Side-chain requirements for a minibinder against a DUF3168 protein

The site on this DUF3168 domain-containing protein from Eubacteriales posed a problem of mixed chemistry. Its loops and adjoining strands placed aromatic rings among acidic, basic and neutral polar groups, so a binder had to cover nonpolar surface while providing partners for the polar groups it removed from water.

Target sequence: MIDIIPTIADMLADIGTVELQFPDTTADFPVITLSEIANQSDTVLHGAERLSVITVQIDVWDKADTPAVVAEMSARISAVMVSKGFRRIFGQMMPDGELQRKCMRFSAKIDELNHRVYSP

Starting minibinder, 84 residues: NNPFAGLSSRSEAMAYFESFDNKLIEAVRRRLGEAGSGESASELSRADKRRLLAALTPEEREQRRRRRQQLAEHFNAQDAQLLQ

Predicted structure:
């Protein structure tokens, strides 16, 4: 089973600070959080190849009066993820108290032998 | 049982985790001889908290990681219900 999370964090590093799961106590907003929420084995019996289907959740968080920064960053994140073979399967603004938040989910098939990403 | 059952928002989750972190920070401050100035962990700057959290023991770092993971799983499960 491949841990794709470090790879995704590197892909997004130019957009903003990436943290795991939810904003840390010391977070500098805006911040991106990244979680793997599903990883399902998908076996292909050709040359011993093995695929996994993963679903990741990416949230953008900001302490601001408006969602402008969150909206801009989420659009950039979505473009990067799609360019790398992920498919966005969900996106919704989910503000929470003082925080602006955009929640997105992306899915892809991962070749565990060659560490390649395919659209599902 | 779910120790987070009373938490209903991400803001509450973040406050919960900050309180947990402040306990760890106080432990580090005692070990470094920085305690007793009258300043509580909650009054420290973000940079000071980052420095002190970097000085956790391996056991404290694992405890923090586990608690953070548990809290994240609680709210990711709630998000999954709302998003599906």
């Amino acid at each position: 089973m491949i841990d794709i999370i470090p790879t995704i964090a590197d892909m997004l590093a130019d957009i903003g600070t990436v943290e795991l799961q939810f904003p840390d106590t010391t977070a500098d907003f805006p911040v991106i959080t990244l979680s793997e929420i599903a990883n399902q084995s998908d076996t292909v019996l050709h040359g011993a190849e093995r695929l996994s289907v993963i679903t990741v959740q990416i949230d953008v968080w900001d302490k601001a009066d408006t969602p402008a920064v969150v909206a801009e960053m989420s659009a950039r994140i979505s473009a990067v993820m799609v360019s790398k073979g992920f498919r966005r399967i969900f996106g919704q603004m989910m503000p929470d108290g003082e925080l602006q938040r955009k929640c997105m989910r992306f899915s892809a098939k991962i070749d565990e032998l060659n560490h390649r990403v395919y659209s599902p | 049982n779910n120790p987070f059952a009373g938490l209903s928002s991400r803001s509450e989750a973040m406050a919960y985790f900050e309180s947990f972190d402040n306990k760890l920070i106080e432990a580090v401050r005692r070990r470094l001889g920085e305690a007793g100035s009258g300043e509580s962990a909650s009054e420290l700057s973000r940079a000071d908290k980052r420095r002190l959290l970097a000085a956790l023991t391996p056991e404290e770092r694992e405890q923090r990681r586990r608690r953070r993971q548990q809290l994240a799983e609680h709210f990711n499960a709630q998000d999954a219900q709302l998003l599906q």

All structures and outcomes described here were computed predictions, and none was measured in the laboratory.

In the starting model, binder helix 1 lay against target F22, P23, T25 and W61, helix 2 reached target T26 and D28, and helix 3 ran from the loop around target F22 onto the strands. Each mutant was made from the current lead, initially the starting design, and compared with it. Mutations were carried forward only when a mutant became the new lead.

M14->Y replaced a helix 1 methionine that rested against target P23 and L99. The mutant scored below the current lead. No reliable binding geometry emerged, but the rigid tyrosine ring was plausibly too bulky for a space that flexible methionine could fit.

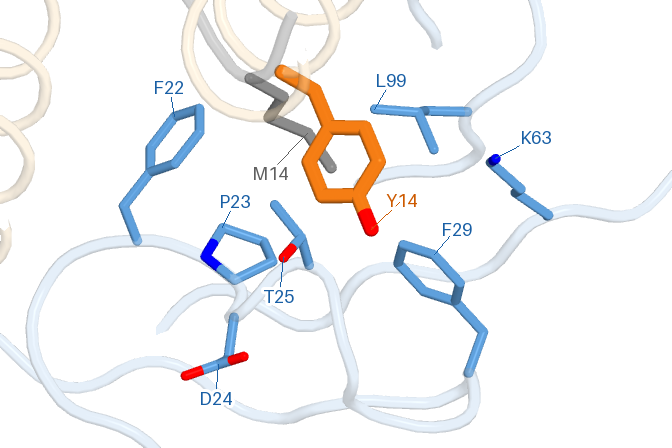
M14->Y near target P23, F29 and L99, with the old side chain in gray, the new one in orange and target residues in blue. Dashes in these pictures mark polar contacts in a single prediction; the description keeps to bonds found in a majority of the models.

R68->M altered a helix 3 arginine that hydrogen-bonded to the backbone of target L20 and F22, lay against F22 and formed a salt bridge with target D24. The calculation strongly disfavored it and could not place the binder with confidence. Methionine offers a long nonpolar chain but neither charge nor a hydrogen-bond donor, so lost polar contacts were the likely cause.

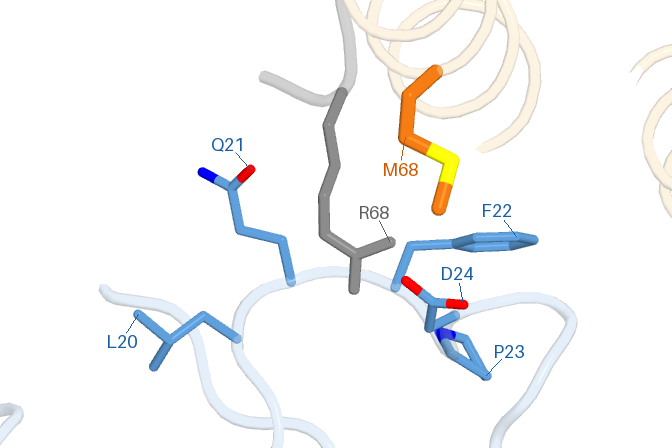
R68->M beside target L20, F22 and D24.

R10->Q changed a helix 1 arginine that touched target W61, made a backbone hydrogen bond to target D96 and sat near the like charge of target R101. This mutant scored about level with the current lead and was not retained. Glutamine kept the W61 contact and hydrogen-bonded to target Q57, R101 and the Q21 backbone. The new bonds and relief of repulsion may have only balanced what arginine had supplied.

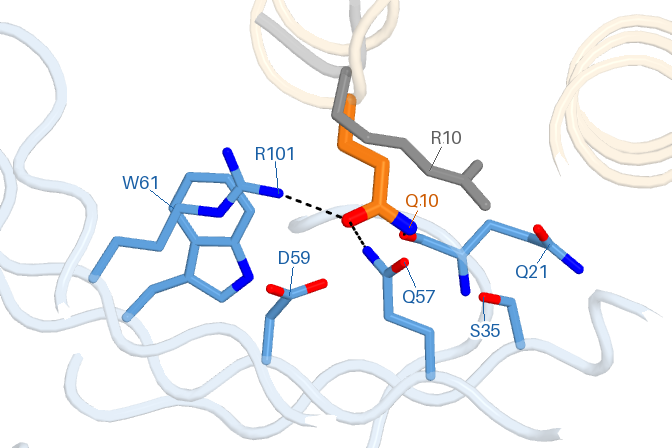
R10->Q among target Q21, Q57, W61 and R101, with the old binder laid onto the new pose.

K49->D + L83->Y combined a charge reversal in helix 2, where lysine only grazed target T25 and T26, with replacement of a helix 3 leucine lying against target F90 and R105. The pair was disfavored by the calculation. No dependable complex was obtained, and the cost of an acid near the acidic target loop could not be separated from that of a larger side chain over the strands.

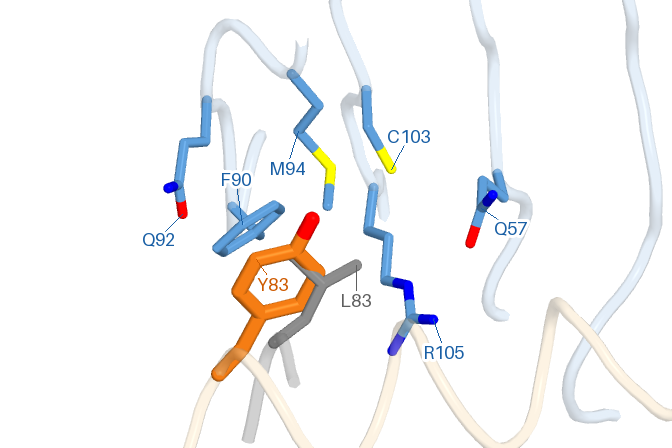
L83->Y near target F90, M94 and R105.

D21->S + R68->M exchanged a helix 1 aspartate, which touched and hydrogen-bonded to target T25 near the like-charged target D24, along with the arginine that held target L20, F22 and D24. The mutant scored far below the current lead, and its placement was uncertain. R68->M alone had done similar damage, so serine evidently provided no rescue, although its own effect remained unknown.

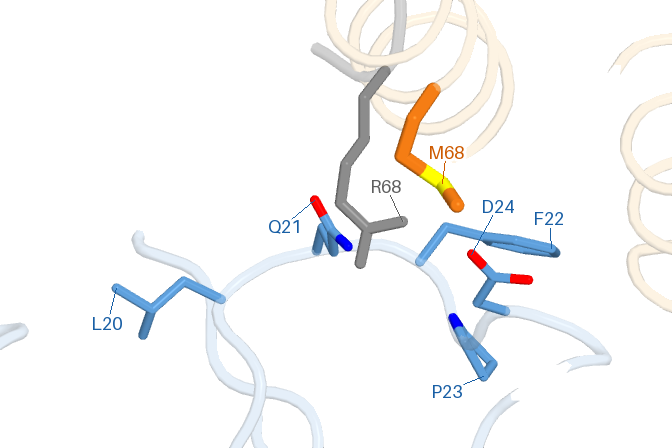
R68->M in the double mutant, with target L20 through D24.

R46->K + A72->G changed a helix 2 arginine that contacted target T26 and paired with target D28, and a helix 3 alanine that sat against target Q21 and F22. The calculation favored this mutant, which became the current lead. Lysine preserved both contacts and added a hydrogen bond to the target A27 backbone, while glycine scarcely met the target. Binder R68 gained a salt bridge with target E19 and packing against target D24, and binder N76 gained a hydrogen bond to target S35. Removing a methyl group may have let helix 3 settle more closely, but neither mutation was examined alone.

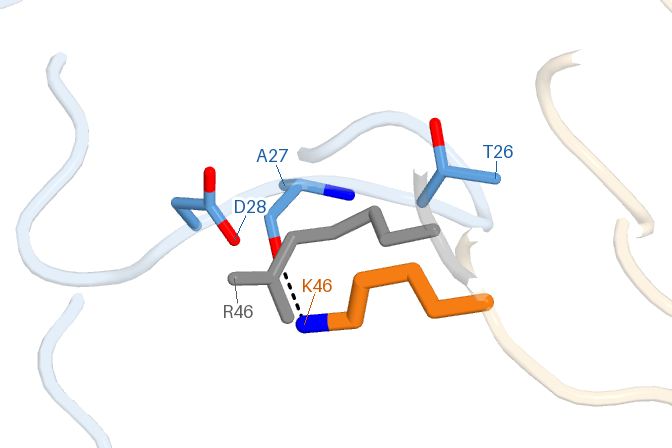
R46->K beside target T26, A27 and D28.

M14->N + N76->T replaced the methionine against target P23 and L99 and a helix 3 asparagine that hydrogen-bonded to target S35 and Q57, touched target I37 and made a backbone hydrogen bond to target R105. The combination was strongly disfavored and yielded no trustworthy pose. A polar amide may have suited the nonpolar patch poorly, or threonine may have been too short to reach the partners of asparagine.

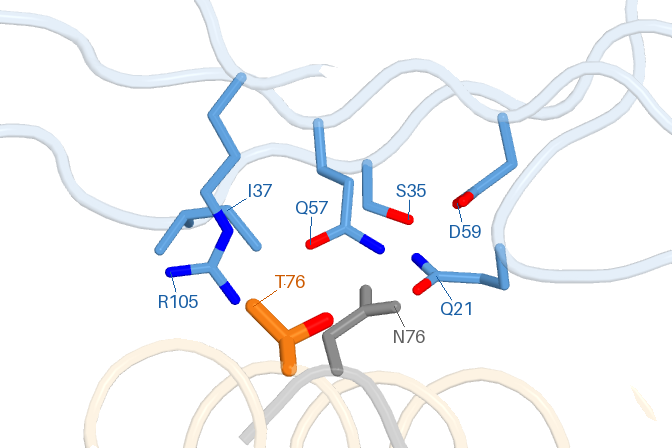
N76->T near target S35, I37 and Q57, with the mutant laid onto the earlier design's pose.

G72->T put a branched side chain where glycine had only brushed target Q21 and F22. It scored below the current lead. Threonine contacted Q21 and hydrogen-bonded to the F22 backbone, and binder D79 gained contacts with target Q57 and R105. However, binder R68 lost its bond to the target L20 backbone, and binder N76 lost its packing with target I37 and its bond to Q57. The added bulk apparently made local contacts at the expense of more useful neighboring ones.

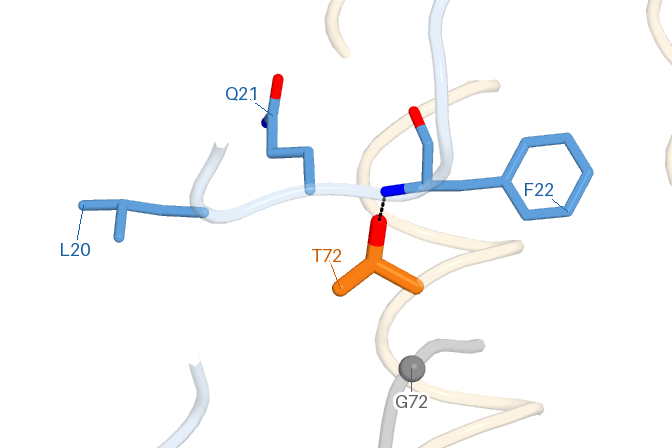
G72->T beside target L20, Q21 and F22.

D21->Y + L82->M altered the aspartate bonded to target T25 and a helix 3 leucine without a persistent target contact. The mutant scored far below the current lead, with no well-defined binding mode. Tyrosine would have removed the repulsion from target D24 but may have crowded the loop and broken the T25 bond. A contribution from the methionine could not be excluded.

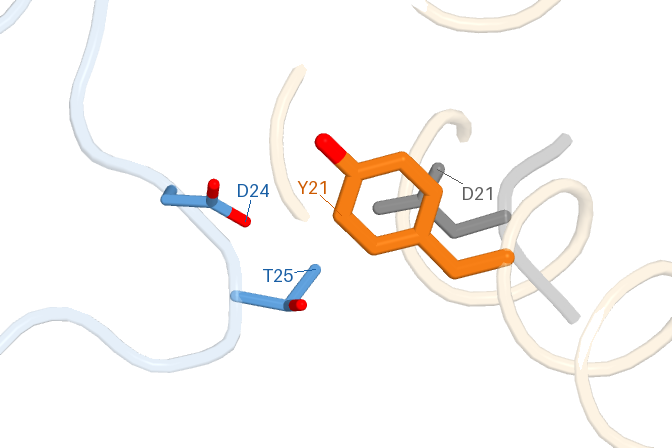
D21->Y next to target D24 and T25.

R68->H + L82->G changed that same leucine and the arginine, which now paired with target E19 and D24 as well as bonding to the target L20 and F22 backbone. The calculation rated the mutant about equal to the current lead, which was kept. Histidine lay against target Q21 and F22 and retained the F22 backbone bond. Glycine made no lasting contact, and binder N76 gained a bond to target Q21. The contrast with methionine suggested that hydrogen bonding to the loop backbone mattered more at binder position 68 than salt bridges did.

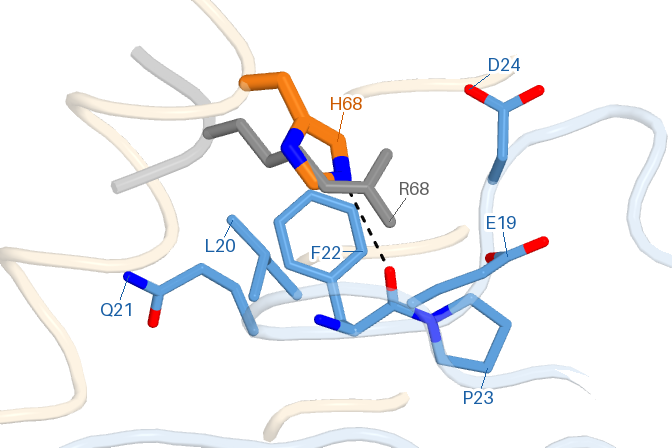
R68->H with target E19, Q21, F22 and D24.

L53->K + E73->L replaced two marginal residues, a helix 2 leucine that skimmed target T26 and a helix 3 glutamate that skimmed target Q21. The pair was neither favored nor disfavored and was not carried forward. Lysine formed a salt bridge with target D24 and hydrogen bonds to target T25 and T26, while the new leucine found no regular partner. Among other shifts, binder N76 traded its bonds to target S35 and Q57 for one to Q21, so losses on the strands may have offset gains on the loop.

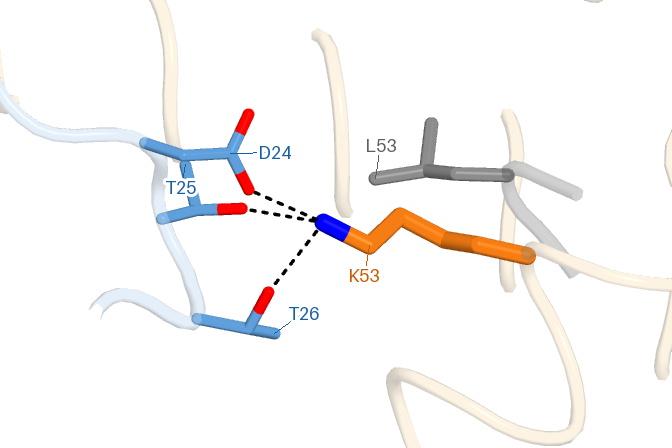
L53->K beside target D24, T25 and T26.

R68->I substituted a branched hydrocarbon for the arginine engaging target E19, L20, F22 and D24. It was strongly disfavored by the calculation, and the binder could not be positioned reliably. Like methionine and unlike histidine, isoleucine has no side-chain donor, which supported the inferred need for a hydrogen bond to the target backbone.

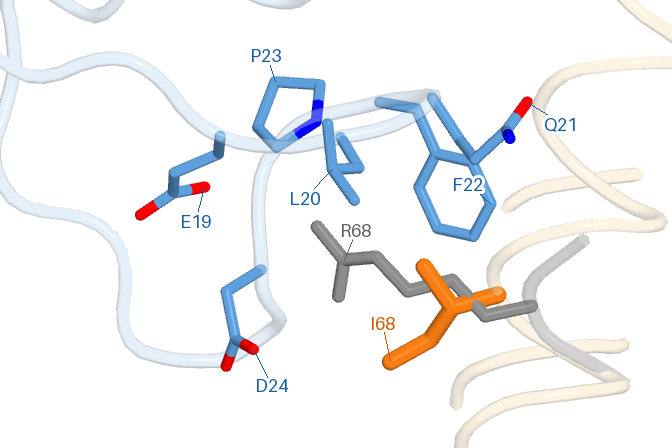
R68->I near target E19, L20, F22 and D24, with the mutant laid onto the earlier design's pose.

R50->N + N76->Y changed a helix 2 arginine that lay on target T26, bonded to its backbone and paired with target D28, together with the asparagine facing target S35, I37 and Q57. This mutant scored far below the current lead and gave no convincing complex. Loss of the salt bridge and crowding of the strands by tyrosine were both possible causes.

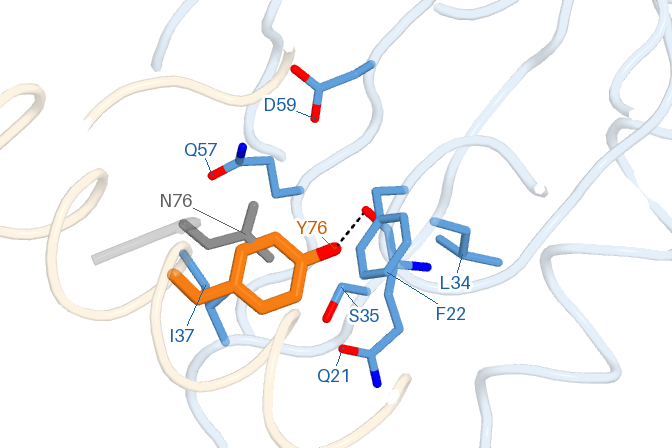
N76->Y among target Q21, S35, I37 and Q57.

R64->Y removed a helix 3 arginine that formed a salt bridge with target D24. The calculation disfavored it by a wide margin and left the binding geometry unresolved. Neutral tyrosine cannot make that ion pair, which suggested that this position needed a positive charge.

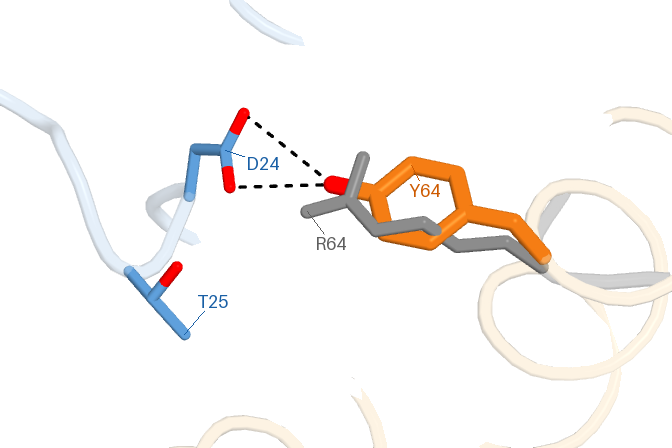
R64->Y beside target D24 and T25.

N22->D introduced an acid at a helix 1 position with no sustained target contact. The mutant scored above the current lead and replaced it. Aspartate also stayed off the target, but binder S9 gained a hydrogen bond to target D96, binder F17 met target T25 and binder D79 met target C103. Direct contacts did not explain the result, which may have reflected an adjustment within the binder.

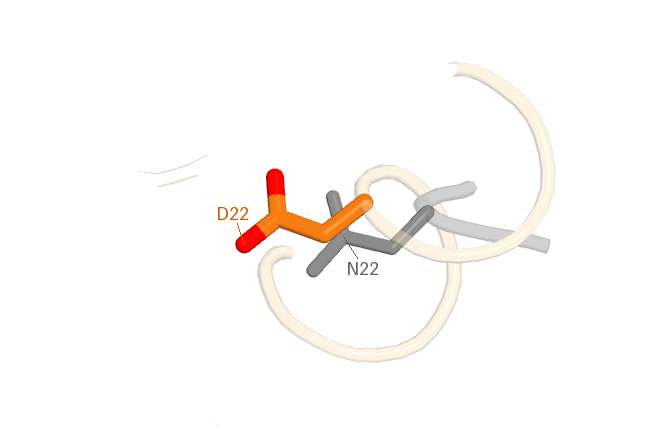
N22->D, with no target residue close enough to be drawn.

N76->R + L82->K placed two positive charges in helix 3. The asparagine had engaged target S35, I37, Q57 and R105, and the leucine now touched target M94. The pair scored below the current lead. Arginine kept only the I37 contact, lysine had no stable partner, and binder D79 lost its contact with target C103. The missing hydrogen bonds and reduced nonpolar packing could each have contributed.

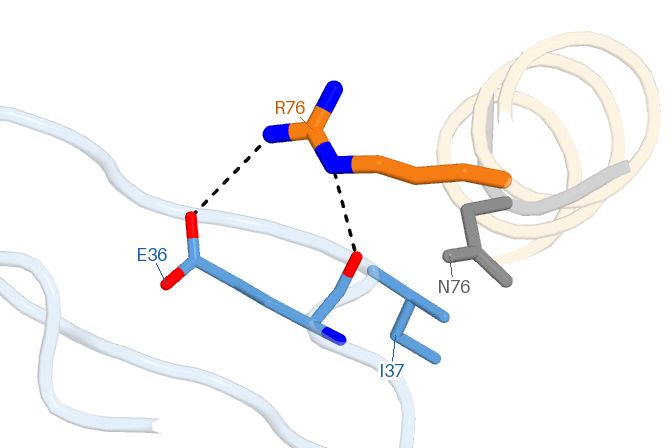
N76->R near target E36 and I37, with the old binder laid onto the new pose.

M14->P + R64->K replaced the methionine, by now in contact with target F22, P23, F29, W61 and L99, and the arginine paired with target D24. The mutant scored far above the current lead and took its place. Proline sat against P23 and W61, and lysine maintained the salt bridge. Binder R10 gained hydrogen bonds to target S35 and the Q21 backbone, and binder S11 gained one to the target M94 backbone. The bonds from binder S9 and S11 to target D96 were lost, as was packing between binder R10 and target R101. The compact, rigid proline may have reseated this end of helix 1, although its effect was not isolated from that of the lysine.

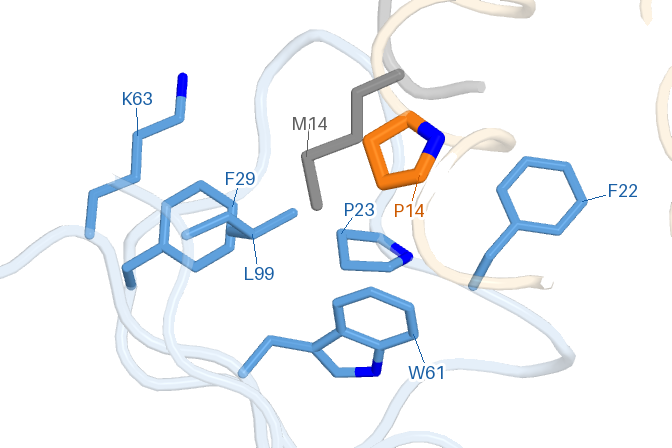
M14->P among target F22, P23, F29, W61 and L99.

D79->N + L83->Y altered two helix 3 residues over the strands. The aspartate touched target I37, hydrogen-bonded to target Q57 and paired with target R105, while the leucine rested on target I37 and T55. The calculation strongly disfavored the mutant and found no secure placement for it. Neutralizing the aspartate would have removed a salt bridge, and tyrosine at binder position 83 had now appeared in two disfavored mutants, but neither mutation could be blamed individually.

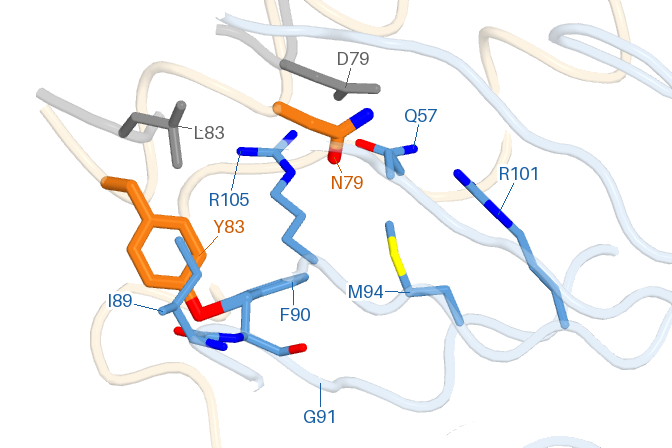
D79->N + L83->Y near target Q57, F90, R101 and R105.

The best design overall carried M14->P + N22->D + R46->K + R64->K + A72->G. It scored far above the starting design, and its interface was predicted with confidence.

Final sequence: NNPFAGLSSRSEAPAYFESFDDKLIEAVRRRLGEAGSGESASELSKADKRRLLAALTPEEREQKRRRRQQLGEHFNAQDAQLLQ

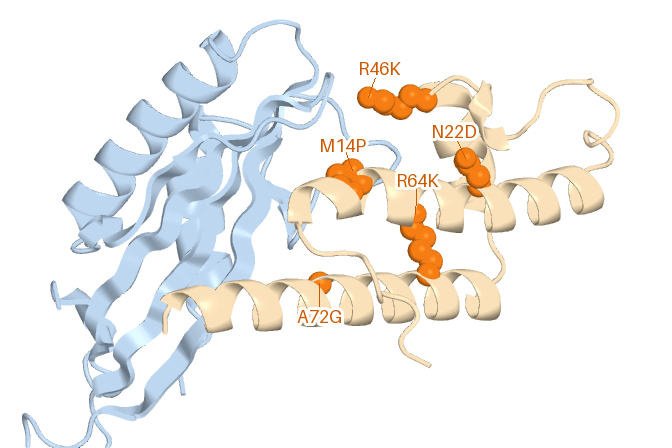
The whole final complex, with the target in pale blue, the binder in pale orange and side chains that differ from the start as orange spheres.

Taken together, the predictions favored a binder that covered target F22 and met the adjacent acidic loop with positive charges and hydrogen-bond donors. Binder A13, F17 and L71 supplied the nonpolar cover, binder K46 and R50 paired with target D28, and binder K64 and R68 paired with target D24. Either arginine or lysine served at binder positions 46 and 64. Position 68 appeared to need a donor for the target backbone, with arginine retained and histidine tolerated. Compact residues featured in the favored mutants, with proline at binder position 14 against target P23 and W61 and glycine at position 72, and an acid was preferred at position 22, outside the interface. Over the strands, the best model kept a small amide at binder position 76, an acid at 79 for target Q57 and R105, and leucines at 82 and 83.

The predictions argued against methionine or isoleucine at binder position 68, tyrosine at 14 or 64, and threonine at 72. On the weaker evidence of double mutants, they also discouraged tyrosine at 21 or 83, replacement of N76, and loss of charge at 50 or 79. Added contacts were not enough for a better prediction when they came at the cost of the hydrogen bonds made by binder R68 or N76.